Target, isoform 2 of Profilin-2: MAGWQSYVDNLMCDGCCQEAAIVGYCDAKYVWAATAGGVFQSITPVEIDMIVGKDREGFFTNGLTLGAKKCSVIRDSLYVDGDCTMDIRTKSQGGEPTYNVAVGRAGRALVIVMGKEGVHAGTINKKTYELALYLKRSVTNLYLAS

Starting antibody Fv, with VH and VL each numbered sequentially: VH: QVQLQESGPGLVKPSETLSLTCTVSGFLIREDAYHWVRQAPGKGLEWLGVIFLETIRIYNTPFTSRLTISVDTSKNQFSLKLSSVTAADTAVYYCAREDETHFAHWGQGTLVTVSS VL: EIVLTQSPDFQSVTPKEKVTITCRASQSVRYALHWYQQKPDQSPKLLIKHASELVSGIPSRFSGSGSGTDFTLTINSLEAEDAATYYCQQHWSPIWTFGQGTKLEIK

The two are predicted to dock like this:
Amino acid sequence: MAGWQSYVDNLMCDGCCQEAAIVGYCDAKYVWAATAGGVFQSITPVEIDMIVGKDREGFFTNGLTLGAKKCSVIRDSLYVDGDCTMDIRTKSQGGEPTYNVAVGRAGRALVIVMGKEGVHAGTINKKTYELALYLKRSVTNLYLAS
Amino acid sequence: QVQLQESGPGLVKPSETLSLTCTVSGFLIREDAYHWVRQAPGKGLEWLGVIFLETIRIYNTPFTSRLTISVDTSKNQFSLKLSSVTAADTAVYYCAREDETHFAHWGQGTLVTVSS
Amino acid sequence: EIVLTQSPDFQSVTPKEKVTITCRASQSVRYALHWYQQKPDQSPKLLIKHASELVSGIPSRFSGSGSGTDFTLTINSLEAEDAATYYCQQHWSPIWTFGQGTKLEIK
């Protein structure tokens, strides 16, 4: 997906985030753009299905993964009009820090952002929400026009 | 009625920073995306970049190292700074409001000349 | 970057003739293409959005067609006030681009 990397670069430019991605969840169900060297570039269709699936309860008990990184789901409003976000936190493996992650639904794409150590969940959610809102203005019309 | 008004110096010396402000009336700047477009004399339109609040700042590739677009929501203004200018940066500069992926509202344009 | 190449760069035309301007994209932009008119010393004015949707208040002699990489703006029965420069613009990419422009003059 040419040009989508510009959005990832925009999310990364203020120094709050360690990685970001734009991910398709419909008929182009794969990573469109992601920060190089992070785990988000390895997100699989199965992992995408867990994020967007109709079962909005199981992941609170069982968690989910992002590029095989184990995570807990903290809050789900992905299908709530006016919000369209999820809050997620990475699980510590071997004593490493946990990081806050947000997912924003924008038409046929997801915006996914992971904060650096110590960056609050609200900061990450706001960045994710605002890019998703911007993309929602364009992505559905662009992608579905045929 | 929506109005966009560019303001700033019309003359800038080479190697200095070109600085312009667009004042928006009739819409709240935080609710929409706003763009800068320029046109060198006798030439075509060139898209420079877009801002949506503080989160979206996408710049055209040739300008990524020199261009900063910023917003002041309390004044309902957004601004352009282009560093290290040369004569090639002489142009009419337009601010524009995006309406569903197109430019329905434009400022009148302001000529900025880069000259010694 | 998605490059938009218009043809012709310049055309001298007679009133009441049919005029066709083309825009070719370097890669598919689907329907994410708009057409603008710019008269001397004026800001650009939107004519056609989404390849073929005529903007309210624009005369019906203007029409647009195409998708993907090949697009056409048509002026049926040209009028004197249609002397202007015409631009295509794509928004498929986060980096928006314009065509180089097509200048129409009246003979």

Every structure and outcome below reflects how a prediction model sees the interface, and none is a laboratory measurement.

## Round 1: VL position 31

The mutation VL p.Tyr31Lys gives a large predicted gain over the starting design and becomes the reference. In CDR-L1, the tyrosine has no stable contact with the target, and the lysine only grazes target Tyr143.

The clearer differences lie in CDR-H2. The backbones of VH Glu54 and Thr55 gain hydrogen bonds to target Glu130, and VH Thr55 settles against target Lys126, while VH Ile56 leaves target Tyr134. Removing the bulky ring may let the Fv seat differently, but the local contacts do not explain so large an effect.

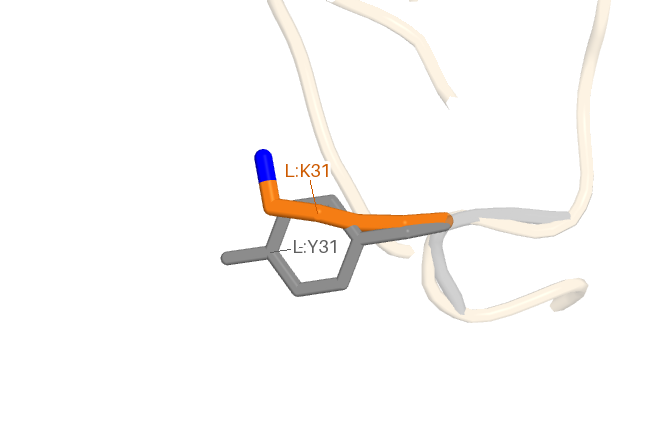
VL p.Tyr31Lys, with the old binder laid onto the new pose, the old side chain in gray and the new in orange; target residues, blue in close-ups, are too distant to appear here. Only one of the repeated predictions is pictured each time, with dashes for its possible hydrogen bonds; the text follows the consensus of the predictions, so the two can differ.

## Round 2: VL position 94

With VL p.Pro94Ala, predicted affinity is much higher, and the mutation is carried forward. The CDR-L3 proline rests against target Gly3, Ser6 and Tyr7, at the start of the N-terminal helix. Alanine gives up the glycine contact, keeps the rest and adds a backbone hydrogen bond to target Ser6. Neighbouring VL Ser93 also bonds to that serine, and VH Ile56 returns to target Tyr134.

Proline has no amide hydrogen and restricts the main chain. Alanine plausibly frees the backbone to bond while retaining a small surface for packing.

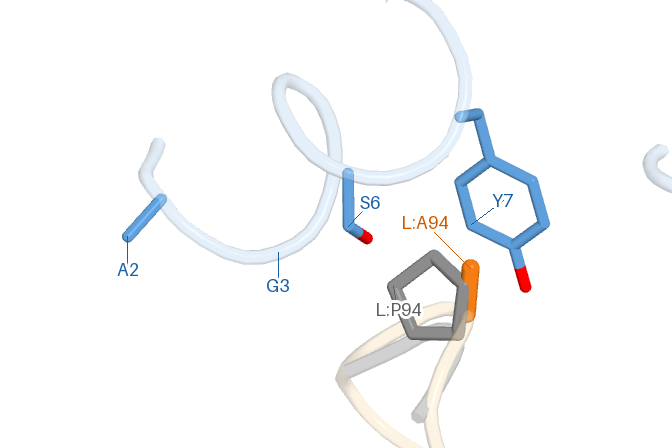
VL p.Pro94Ala beside target Ala2, Gly3, Ser6 and Tyr7.

## Round 3: VH position 99

VH p.Asp99Pro leaves predicted affinity essentially unchanged, so the reference stays. The CDR-H3 aspartate has no persistent partner on the target, and proline merely brushes target Arg137. In this background, removing the charge and stiffening the loop appear to matter little.

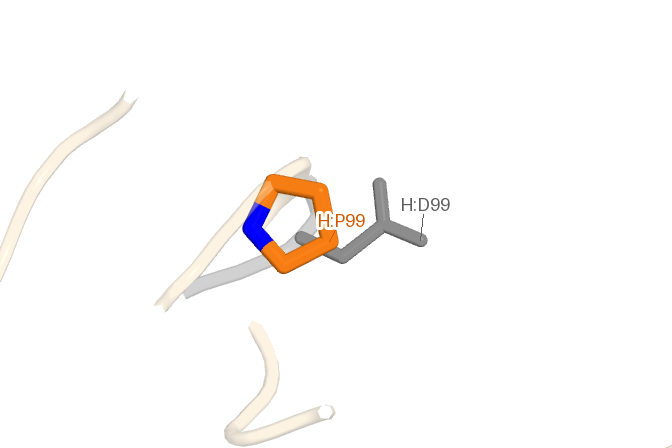
VH p.Asp99Pro, with no target residue near enough to draw.

## Round 4: VH positions 98 and 99, VL position 31

The combination VH p.Glu98Gln + VH p.Asp99Pro + VL p.Lys31Ile is superior by the score and becomes the reference. At VH position 98, a salt bridge with target Arg137 gives way to a hydrogen bond with target Ser138. VH Pro99 now bonds through its backbone to target Arg137. In CDR-L1, a lysine that only skims target Ala145 becomes an isoleucine lying against target Leu142, a suitable hydrophobic pairing.

Target Arg137 also acquires partners in CDR-H1: a salt bridge with VH Asp32 and a hydrogen bond with the backbone of VH Glu31. VL Gln27 bonds to the backbone of target Gly3. Meanwhile, VH Ile58 loses its packing with target Tyr7, and VL Ser93 its bond to target Ser6. Because the mutations arrive together, this round cannot assign the gain to any one of them.

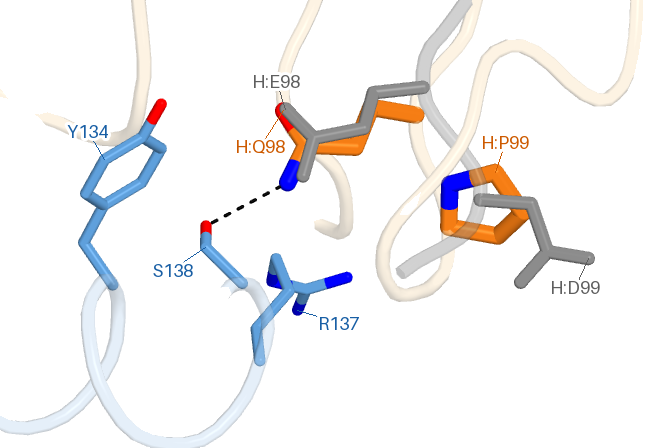
VH p.Glu98Gln + VH p.Asp99Pro with target Tyr134, Arg137 and Ser138.

## Round 5: VH position 57

The modelled interface deteriorates with VH p.Arg57Lys, and arginine is retained. This CDR-H2 arginine makes a backbone hydrogen bond to target Asn10, whereas lysine hardly reaches that residue. VH Thr55 also loses contact with target Lys127. Positive charge alone is evidently insufficient. Since the lost bond belongs to the main chain, the arginine side chain may act indirectly, by helping to position the loop.

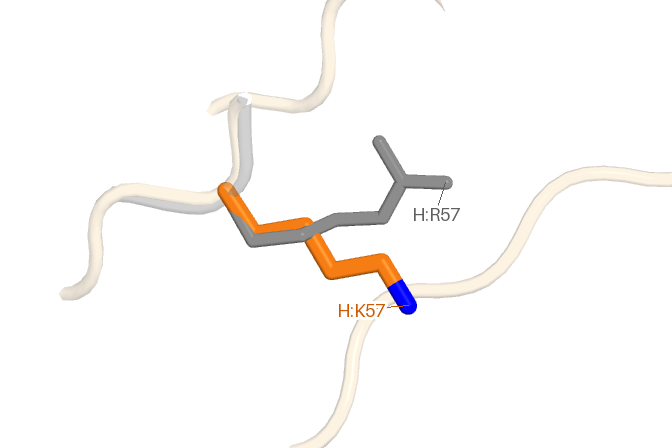
VH p.Arg57Lys, with no target residue within drawing range.

## Round 6: VL position 93

VL p.Ser93Met produces a predicted loss and is set aside. Serine sits against target Gly3 and makes a backbone hydrogen bond to target Tyr7. Methionine replaces these with packing against target Ser6.

Next door, VL Trp92 trades contact with target Met1 for Gly3. The bonds from VL Gln27 to target Gly3 and from VH Arg57 to target Asn10 disappear. The longer side chain probably disturbs the close fit of CDR-L3 against the target's N-terminus.

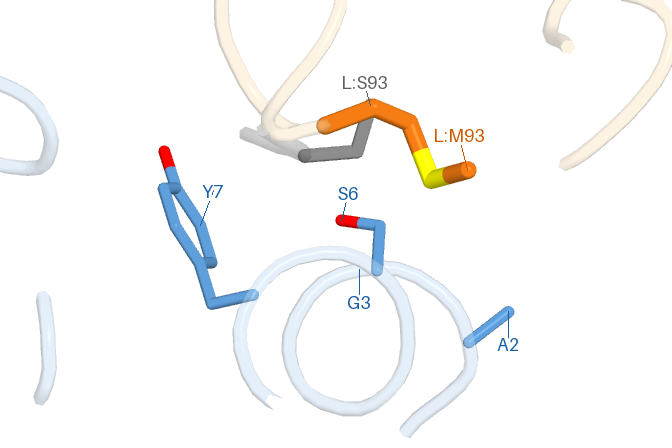
VL p.Ser93Met near target Ala2, Gly3, Ser6 and Tyr7.

## Round 7: VH position 57

Predicted affinity is lower for VH p.Arg57Ile than for the reference. Isoleucine has no lasting target contact, so the backbone bond to target Asn10 is again absent. VL Gln27 and Trp92 also lose contacts with the target's first residues.

New hydrogen bonds, from the VH Thr55 backbone to target Lys127 and from VL Ser93 to target Ser6, do not compensate. Neither a cationic nor a branched hydrophobic substitute matches arginine, which is consistent with a role in supporting the loop's conformation.

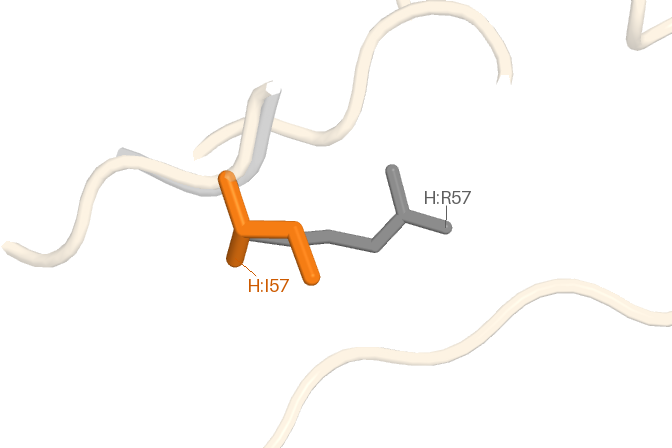
VH p.Arg57Ile, with no target residue close enough to show.

## Round 8: VH position 55

VH p.Thr55Ile is inferior by the score, and the reference stands. Both residues lie against target Lys126, Lys127 and Glu130, and both bond to that glutamate through the backbone. Only threonine adds a side-chain hydrogen bond to it.

VH Ile56 gains a backbone bond to target Glu130 but loses target Tyr134, and VL Ile31 separates from target Leu142. The likely cost is the exchange of a bonding hydroxyl for hydrocarbon on a highly charged stretch of helix.

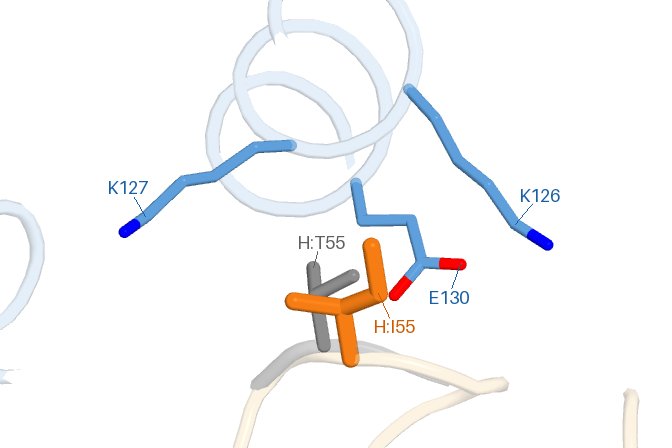
VH p.Thr55Ile with target Lys126, Lys127 and Glu130.

## Round 9: VL position 94

A predicted loss follows VL p.Ala94Leu, so alanine stays. Leucine still contacts target Ser6 and Tyr7 and extends to Asn10, but the backbone bond to the serine is gone. VH Ile58 loses its own contact with target Asn10, and VL Trp92 comes away from target Met1. The added bulk seems to compete with VH for the same surface and to shift CDR-L3 out of bonding position.

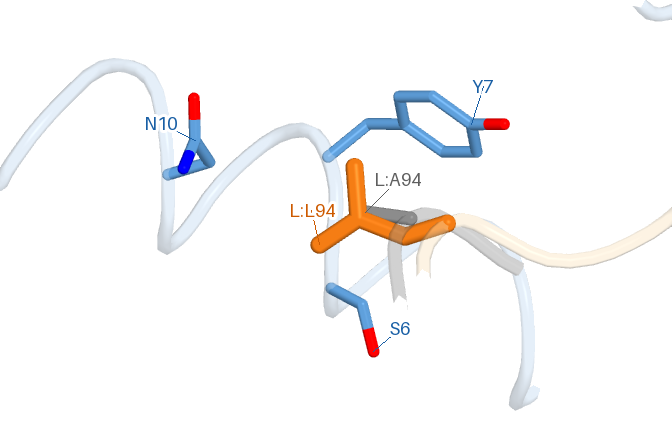
VL p.Ala94Leu alongside target Ser6, Tyr7 and Asn10.

## Round 10: VL position 94

With VL p.Ala94Gly, the modelled interface deteriorates sharply, and the mutation is dropped. Glycine makes only glancing contact with target Gly3 and Tyr7, losing both alanine's packing and its backbone bond to target Ser6. VH Ile58 regains target Tyr7, but VH Glu54 no longer bonds to target Glu130, and VH Thr55 leaves target Lys126.

Glycine has an amide hydrogen, so that feature alone cannot explain alanine's advantage over proline. Taken together, the variants suggest that this site needs a small side chain on a backbone that can bond without being too flexible.

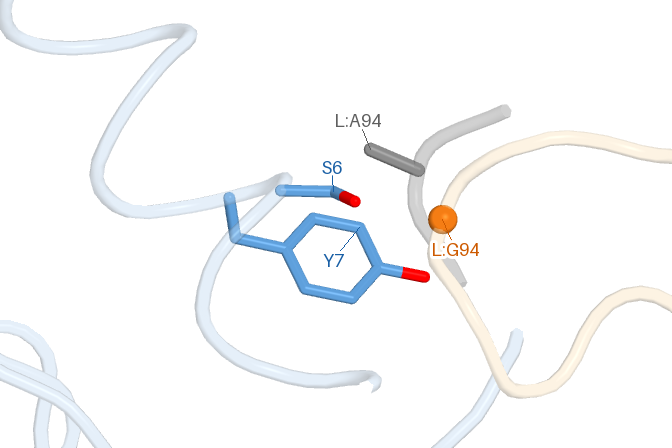
VL p.Ala94Gly next to target Ser6 and Tyr7.

## Round 11: VL position 91

VL p.His91Ser lowers predicted affinity and is not kept. The CDR-L3 histidine hydrogen-bonds to the backbone of target Ser138, near the end of the C-terminal helix. Serine, probably too short to span that gap, has just a marginal contact with target Leu142.

VH Thr101 picks up packing with that leucine, but VH Val50 and Ile56 both lose target Tyr134. The histidine may therefore help to orient the Fv along the helix.

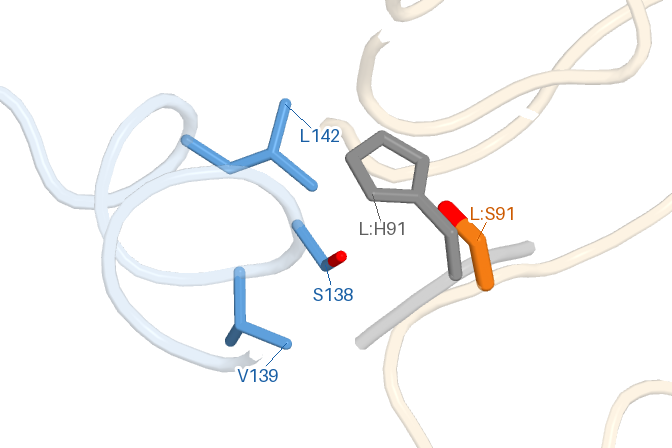
VL p.His91Ser with target Ser138, Val139 and Leu142.

## Round 12: VH position 100

By the score, VH p.Glu100Asp is about level with the reference, which remains in place. Either acidic side chain sits at the fringe of target Arg137 and Ser138. VL Ile31 loses contact with target Leu142 without an evident penalty. Shortening this peripheral CDR-H3 residue while preserving its charge appears to be tolerated.

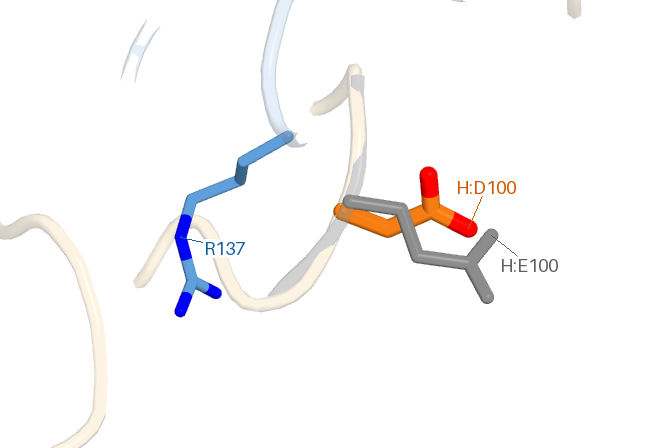
VH p.Glu100Asp near target Arg137.

## Round 13: VH position 99

The reversion VH p.Pro99Asp brings a predicted loss, so proline stays. Its backbone bond to target Arg137 vanishes, and aspartate finds no stable contact in return. VL His91 and Gln27 lose their bonds to the target backbone, and VH Ile58 loses target Tyr134.

This isolates one mutation from round 4. Proline is neutral in round 3 but helps here, which suggests that its value depends on VH Gln98, VL Ile31 or both.

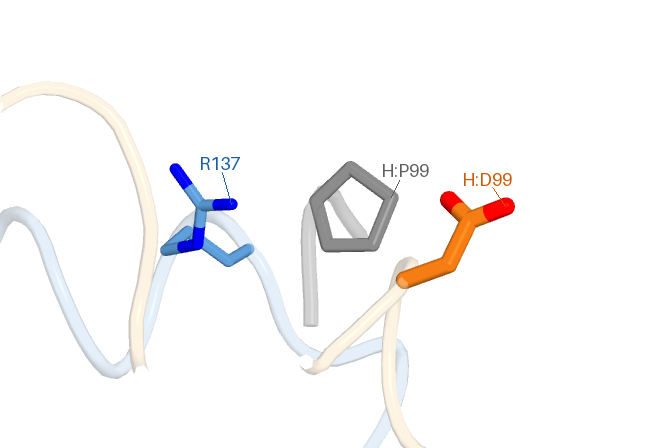
VH p.Pro99Asp beside target Arg137.

## Round 14: VH position 58

VH p.Ile58Asn is far inferior by the score and is not carried forward. The CDR-H2 isoleucine rests on both target Asn10 and Tyr134, bridging the N-terminal and C-terminal helices. Asparagine keeps the former contact and even adds a hydrogen bond there, but it lets go of the tyrosine, as do VH Val50 and Ile56. The new polar bond apparently cannot repay the loss of the hydrophobic cluster around that ring.

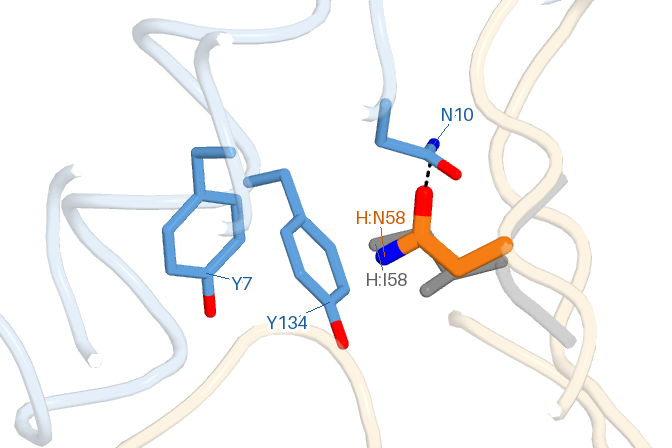
VH p.Ile58Asn with target Tyr7, Asn10 and Tyr134.

## Overall result and target preferences

The best design is the reference from round 4. Relative to the start, it carries VH p.Glu98Gln + VH p.Asp99Pro + VL p.Tyr31Ile + VL p.Pro94Ala. Its predicted affinity is much higher, and its interface is modelled with confidence.

Final sequence: VH: QVQLQESGPGLVKPSETLSLTCTVSGFLIREDAYHWVRQAPGKGLEWLGVIFLETIRIYNTPFTSRLTISVDTSKNQFSLKLSSVTAADTAVYYCARQPETHFAHWGQGTLVTVSS VL: EIVLTQSPDFQSVTPKEKVTITCRASQSVRIALHWYQQKPDQSPKLLIKHASELVSGIPSRFSGSGSGTDFTLTINSLEAEDAATYYCQQHWSAIWTFGQGTKLEIK

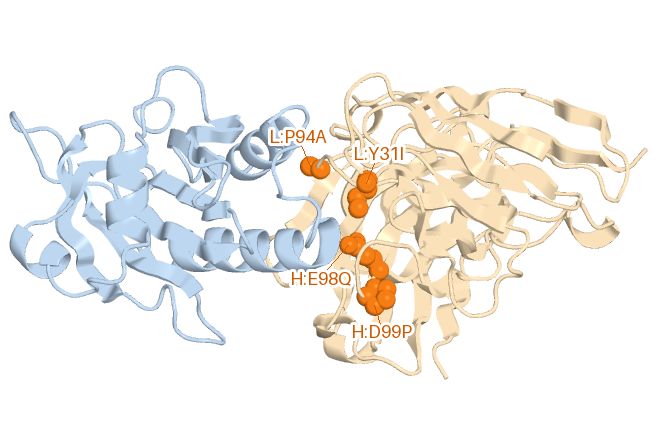
The whole final complex, with the target in pale blue, the binder in pale orange and side chains that differ from the start as orange spheres.

The predictions favor a binder that holds both terminal helices of the target. In CDR-H2, that means hydrophobic VH Ile58, together with Val50, Phe52 and Ile56, around target Tyr134. They also favor a hydroxyl at VH position 55 for target Glu130, and arginine at VH position 57, whose backbone meets target Asn10.

At the target's N-terminus, the preferred arrangement is small VL Ser93 and Ala94 beside the broadly packing Trp92, letting the CDR-L3 backbone bond to the target. Near the C-terminus, VH Asp32 and the backbones of VH Glu31 and Pro99 engage target Arg137, while VH Gln98 and VL His91 bond to target Ser138. VL Ile31 covers target Leu142, although neither its contribution nor that of VH Gln98 is isolated. VH position 100 accepts either acidic residue.

The predictions weigh most heavily against asparagine at VH position 58, glycine or proline at VL position 94, and tyrosine at VL position 31. They also disfavor extra bulk at VL positions 93 and 94, and removal of the side-chain hydrogen bonds made by VH Thr55 and VL His91.